Engineer: The target is a WYL domain-containing protein from a Vulcanimicrobiota bacterium.

Target sequence: MEYGHSRIVRAAWLIARFVRREAVRFELYRDRFGASPRAFRRDLALVQNAGVRVAVEDGVYRMAPLHLERGAS

Starting minibinder sequence: SEEEELEAFRDYTDADLDALYNATDDPTVRAGVRAVKFLRRLAREDGVENNEDVREGLRGAARPVVRLARRLAQ

Predicted starting complex, target first:
């Protein structure tokens, strides 16, 4: 039941939010794209393969321990 | 301005990106280079280079790279 955005469009949206240090929950992604939890996991894997490390705590996804990446700016 | 630099960054070649990657040990900049090259390649393959989410993702990945390029130009 995945809605019709390309995987790259979804991954880019995720990357944009992560590098801005914005939190992502599955529900936000679902509301934006209408895509399944399986698609979310696959898109997160693509994001991480692109070099953007992601951590999750209590269903909230953020760029992983890179407070140094943006915290100094 | 940073936004003007990000716009100019759209014209960087893979060779330009490789040079910036090799000019730094900063993992944030290196991750940005990899993400830009990856997103550009796949967006081109899928024909979505002009999609606004793709462009915004590229800008986000490019910010630390552009900041390095600016520092090196000083």
């Amino acid at each position: 039941m995945e809605y019709g955005h390309s995987r790259i469009v979804r991954a880019a949206w995720l990357i944009a939010r992560f590098v801005r240090r914005e939190a992502v929950r599955f529900e936000l992604y679902r509301d934006r794209f209408g895509a399944s939890p399986r698609a979310f996991r696959r898109d997160l894997a693509l994001v991480q393969n692109a070099g953007v490390r992601v951590a999750v705590e209590d269903g909230v996804y953020r760029m992983a321990p890179l407070h140094l990446e943006r915290g100094a700016s | 301005s940073e936004e003007e630099e990000l716009e100019a960054f759209r014209d960087y070649t893979d060779a330009d990106l490789d040079a910036l990657y090799n000019a730094t040990d900063d993992p944030t900049v290196r991750a940005g280079v990899r993400a830009v090259k990856f997103l550009r390649r796949l967006a081109r393959e899928d024909g979505v280079e002009n999609n606004e989410d793709v462009r915004e993702g590229l800008r986000g990945a490019a910010r630390p790279v552009v900041r390095l390029a600016r520092r090196l130009a000083q």

Analyst: All structures and binding effects discussed here are computed predictions, not experimental measurements.

Engineer: What happens to predicted affinity with R34Q in the binder?

Analyst: Predicted affinity holds steady. The substitution trades a positive charge in helix 3 for a shorter, neutral amide. Neither version has a reliable placement on the target, so there are no contacts to compare. The starting design remains the parent, meaning the best design so far, on which each variant is built.

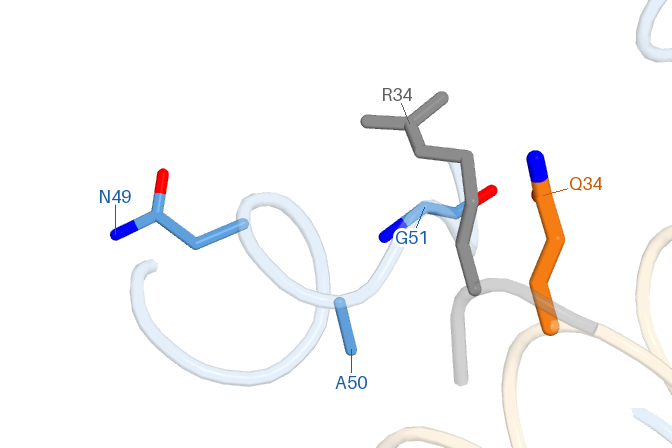
R34Q near target N49, A50 and G51, with the old side chain in gray, the new one in orange and target residues in blue. The close-ups each come from a single predicted structure, whose polar contacts are dashed; the description keeps to bonds found in a majority of the models.

Engineer: How does the D46K variant stack up against the parent on binding?

Analyst: Behind it, by prediction. This reverses a charge in the binder's helix 3. With the binding position uncertain before and after, I can't tie the loss to any target residue. D46 stays.

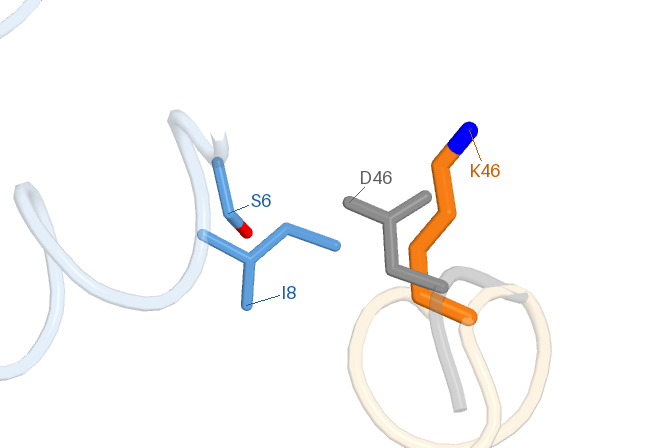
D46K, shown with target S6 and I8.

Engineer: Does N51W help, hurt, or make no difference?

Analyst: It hurts predicted binding and is dropped. A small polar residue in a binder loop becomes a bulky aromatic one. Asparagine can adopt backbone shapes that are costly for most residues, which might matter in a loop, but neither model docks convincingly enough to show a cause.

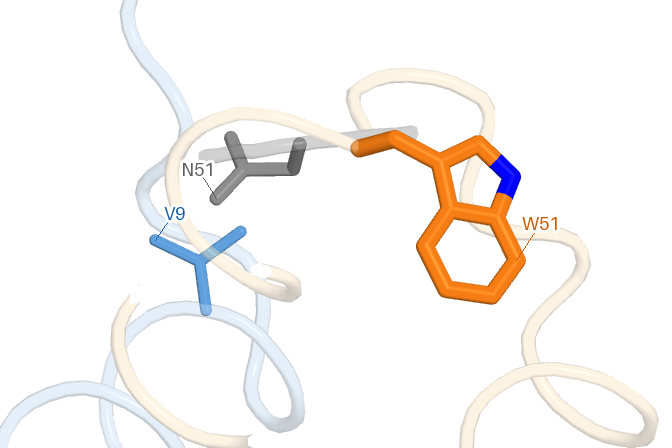
N51W alongside target V9.

Engineer: How does L42I change affinity for the target?

Analyst: It probably leaves predicted affinity unchanged. The side chain, in the binder's helix 3, keeps its size and hydrophobic character while its branch moves nearer the backbone. The docking stays unresolved, and the parent keeps L42.

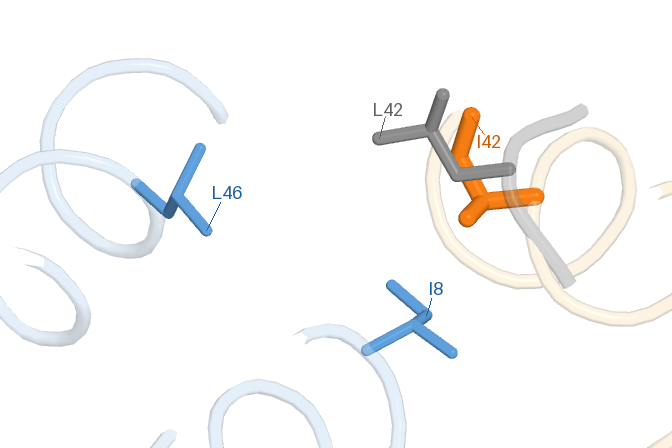
L42I with target residues I8 and L46.

Engineer: Is N51F harmful or helpful?

Analyst: Harmful, according to the prediction. Phenylalanine is smaller than tryptophan, yet it also does worse than asparagine in this binder loop. There are still no trustworthy contacts to explain why, and N51 stays.

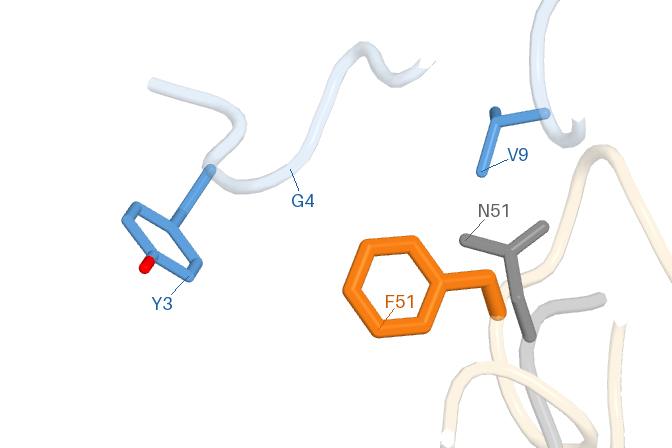
N51F near target Y3, G4 and V9.

Engineer: Describe the change in predicted affinity from E56R.

Analyst: Predicted affinity falls. A negative side chain in the binder's helix 4 becomes a longer, positive one. The target is rich in arginine, so added positive charge could be unwelcome, though that is only an inference while neither version has a settled position. E56 is retained.

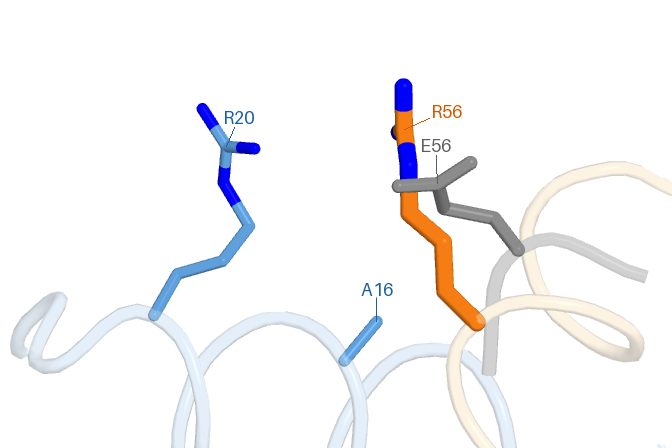
E56R, shown with target A16 and R20.

Engineer: Where does V54I stand against the parent?

Analyst: Behind it in predicted binding, so it is set aside. Isoleucine keeps valine's branching and adds a single carbon in the binder's helix 4. The models are too uncertain to say what that carbon meets.

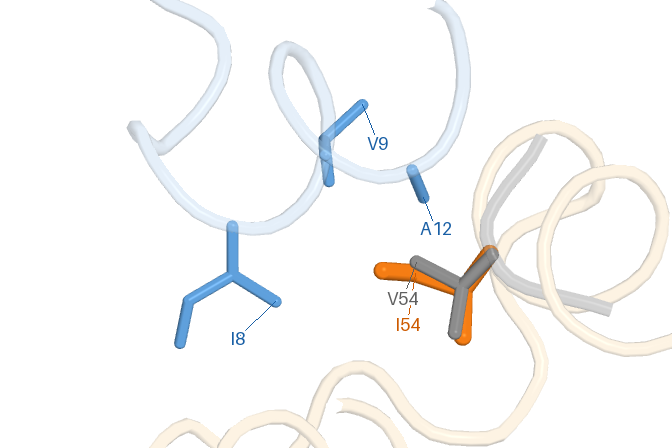
V54I beside target I8, V9 and A12.

Engineer: How would you rate G57W?

Analyst: It hurts, in the model. The smallest residue becomes the largest, in the binder's helix 4. A tryptophan could obstruct a close approach to the target, but no dependable complex emerges with either residue to confirm that. The parent is unchanged.

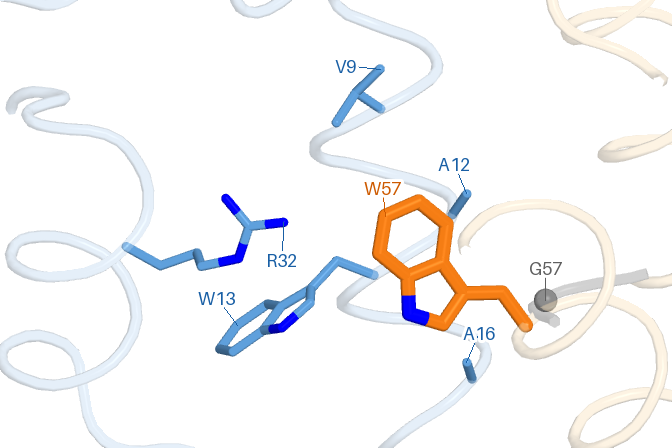
G57W with target V9, A12, W13, A16 and R32.

Engineer: What does A43L do to affinity?

Analyst: It probably lowers it, going by the prediction. Leucine adds hydrophobic bulk to the binder's helix 3, which pays only if there is room and a surface to cover. The docking remains too doubtful to judge either, and A43 stays.

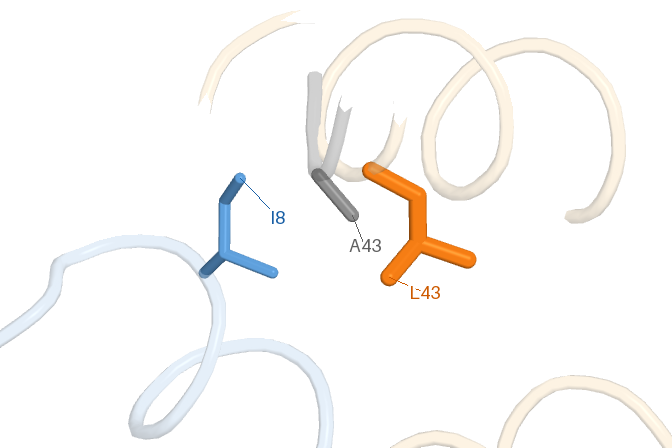
A43L alongside target I8.

Engineer: Is V54L helpful or harmful?

Analyst: Apparently harmful to predicted binding, and it is discarded. Leucine generally suits a helix better than valine, yet it loses here, as isoleucine does. Both are larger than valine, so space at binder position 54 may be limited, although no reliable contacts back that up.

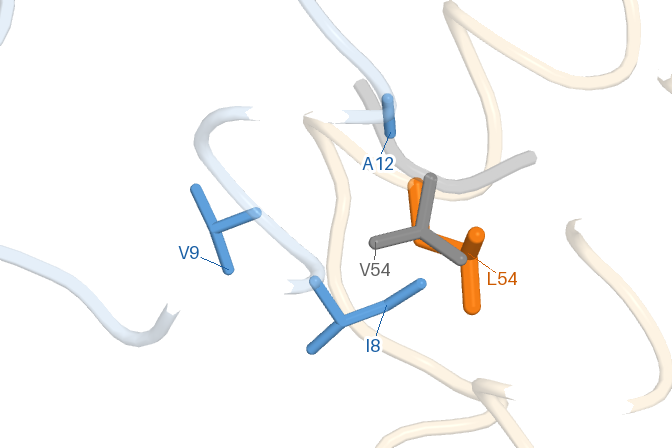
V54L near target I8, V9 and A12.

Engineer: How does predicted affinity respond to T28N?

Analyst: It holds about steady. The parent has no dependable placement, whereas in this variant the new asparagine, early in the binder's helix 3, rests against L66 in a target loop. A polar amide is a modest partner for leucine, and the contact brings no clear gain. T28 stays.

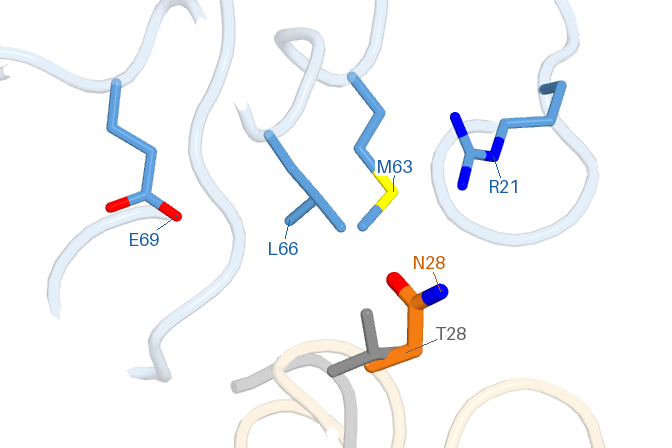
T28N with target R21, M63, L66 and E69.

Engineer: How does N51M compare with the parent?

Analyst: It comes out behind in the prediction and is dropped. Even flexible methionine fares worse in this binder loop, again without a credible docking. Tryptophan, phenylalanine and methionine are all larger and more hydrophobic than asparagine, which suggests that the position prefers something small and polar.

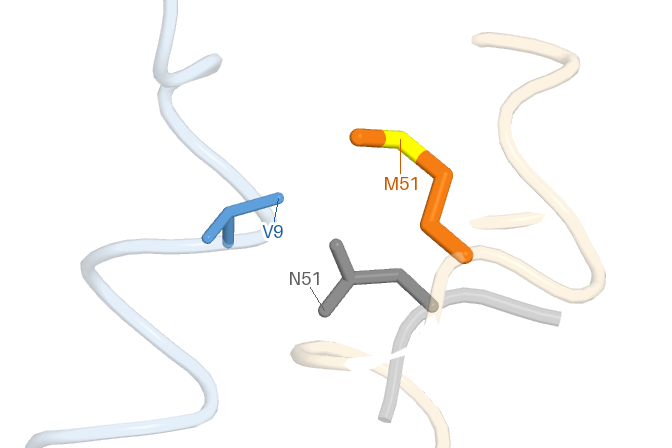
N51M beside target V9.

Engineer: Does G60A help, hurt, or come out neutral?

Analyst: It helps predicted binding by a large margin. Where the glycine version has no settled position on the target, A60 in the binder's helix 4 lies against A16 on a target helix. Alanine favors a helix much more than glycine does, so it plausibly steadies helix 4 while offering a methyl group to a small nonpolar partner. This variant becomes the parent.

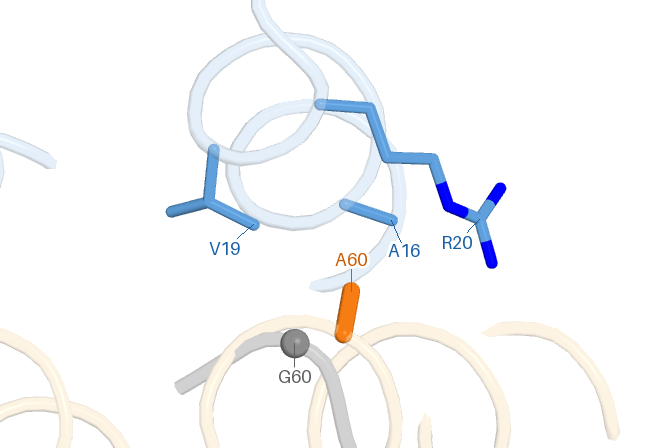
G60A, shown with target A16, V19 and R20.

Engineer: How does V48M affect affinity on that new parent?

Analyst: It is predicted to lower it sharply. V48, in a binder loop, touches both I8 and V9 of the target, while methionine reaches only I8. Elsewhere, binder R34 picks up target G51 and binder A35 picks up target I15, but binder D53 loses target W13. My inference is that compact valine fits this hydrophobic spot, and the longer side chain shifts the binder in a way the new contacts can't repay. V48 stays.

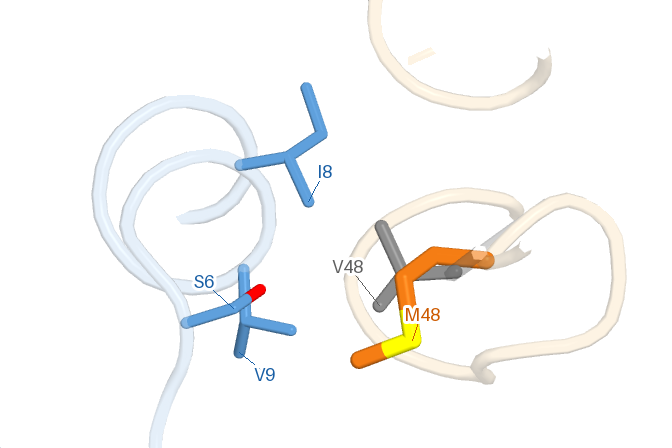
V48M near target S6, I8 and V9.

Engineer: Is G57A harmful or helpful?

Analyst: Helpful, the prediction says. G57 in the binder's helix 4 only grazes target A12, I15 and A16, whereas alanine makes proper contact with A12 and A16. Those small target residues seem to leave a shallow space that a methyl group can fill, and the helix may stiffen too. The earlier loss with tryptophan, though on a different parent, fits a space with little room to spare. G57A joins G60A in the parent.

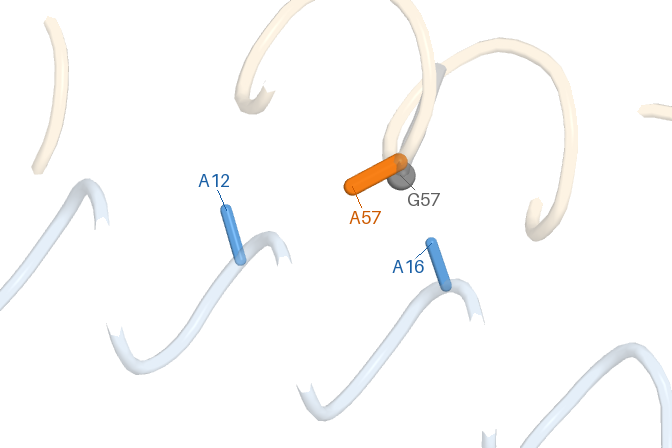
G57A with target A12 and A16.

Engineer: What is the change in predicted affinity with L42H?

Analyst: Predicted affinity rises. Leucine and histidine both sit against target I8 from the binder's helix 3, so the differences in contacts lie nearby. Binder F38 gains target I8 and loses target N49, binder R34 gains target G51, and binder D46 and V48 both lose I8.

Histidine's flat ring may let F38 settle against I8, a better hydrophobic partner than N49. Isoleucine, which has no ring, made no clear difference on the starting design. With contacts both gained and lost, that explanation is tentative. L42H is carried forward.

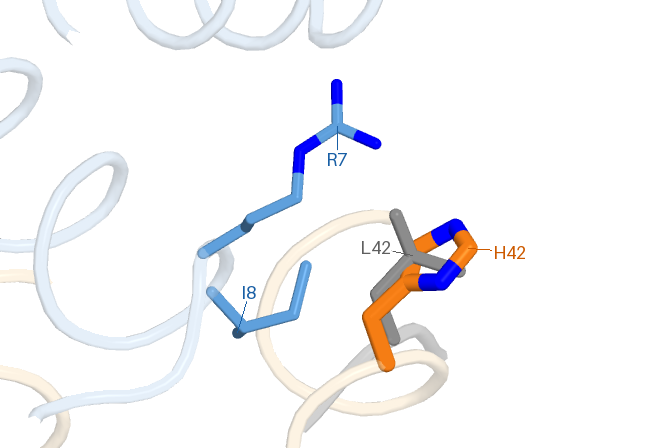
L42H beside target R7 and I8.

Engineer: How does R34M stack up against this parent?

Analyst: Roughly level in predicted binding. Arginine and methionine at this helix 3 position of the binder both contact G51 in a target loop. Glycine has no side chain to pair with, so a stretch of hydrocarbon may be all the contact needs. Glutamine was also neutral earlier, which suggests that the charge matters little. R34 stays.

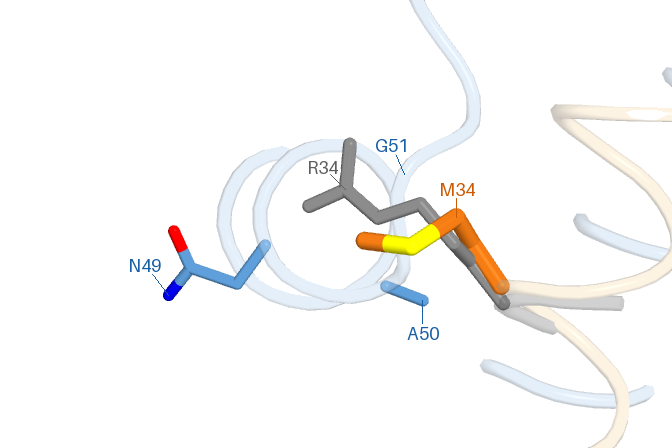
R34M, shown with target N49, A50 and G51.

Engineer: What is your rating of E56L?

Analyst: Neutral, as modelled. E56 in the binder's helix 4 forms a salt bridge with target R20. Leucine gives that up and merely brushes target A16. The bridge may be worth little, as is common where water competes for the charges, or leucine's helix preference may compensate. Given the earlier loss with arginine, the position seems to tolerate removing its charge better than reversing it. The parent keeps E56.

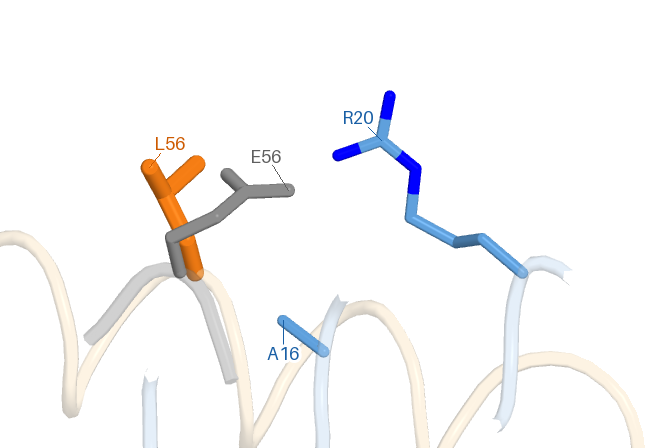
E56L near target A16 and R20.

Engineer: How does D53K change affinity for the target?

Analyst: It probably lowers predicted affinity. D53, in the binder's helix 4, lies against target V9 and W13 and forms a salt bridge with target R32. Lysine keeps V9 and W13 and also reaches target R32 and F33, but it puts a positive charge close to that arginine. Replacing attraction with repulsion likely outweighs the extra contact, so D53 stays.

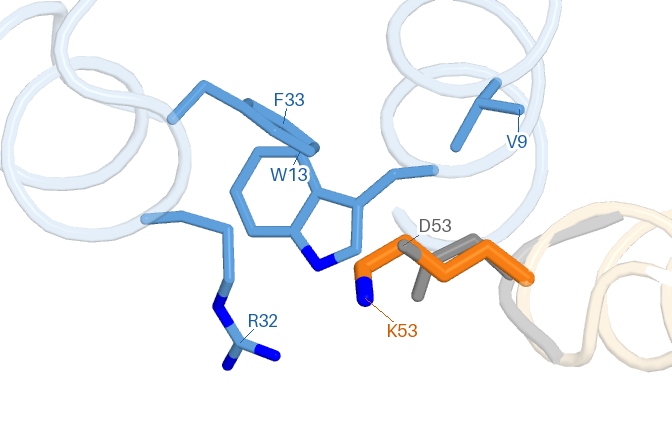
D53K with target V9, W13, R32 and F33.

Engineer: Which design comes out best overall?

Analyst: The one carrying L42H, G57A and G60A. Its predicted binding is far better than the starting design's, and its modelled interface is a confident one.

Final sequence: SEEEELEAFRDYTDADLDALYNATDDPTVRAGVRAVKFLRRHAREDGVENNEDVREALRAAARPVVRLARRLAQ

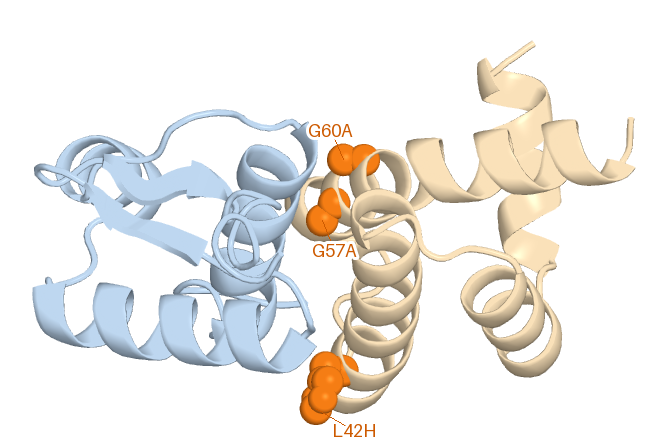
The whole final complex, with the target in pale blue, the binder in pale orange and the side chains that differ from the start as orange spheres.

Engineer: What does this target want from a binder?

Analyst: The predictions favor a close, mostly nonpolar fit along the target helix bearing I8, V9, A12, W13, I15 and A16. From the binder's helix 3, F38 covers target I8, I15 and A50, L39 covers A12 and I15, and H42 meets I8. Binder V48 and N51 in the loop, with V54 in helix 4, gather around target V9, and V54 also reaches A12. Farther out, binder P27 touches target L66, and binder R34, which seems tolerant of change, touches target G51.

In the binder's helix 4, alanine is favored over glycine at 57 and 60. A57 fits against target A12 and A16. A60 brings the large gain but is not among the final design's contacts, so part of its value may lie in steadying the helix. Binder D53 and E56 pair with target R32 and R20, though E56 can give way to leucine at little predicted cost.

The predictions argue against positive charge at binder positions 46, 53 and 56, larger hydrophobic residues at 43, 48, 51 and 54, and tryptophan at 57. The evidence is clearest at 48 and 53, since the other losses come from designs with uncertain docking. Overall, the models favor compact side chains facing this target helix and an acidic partner for its R32.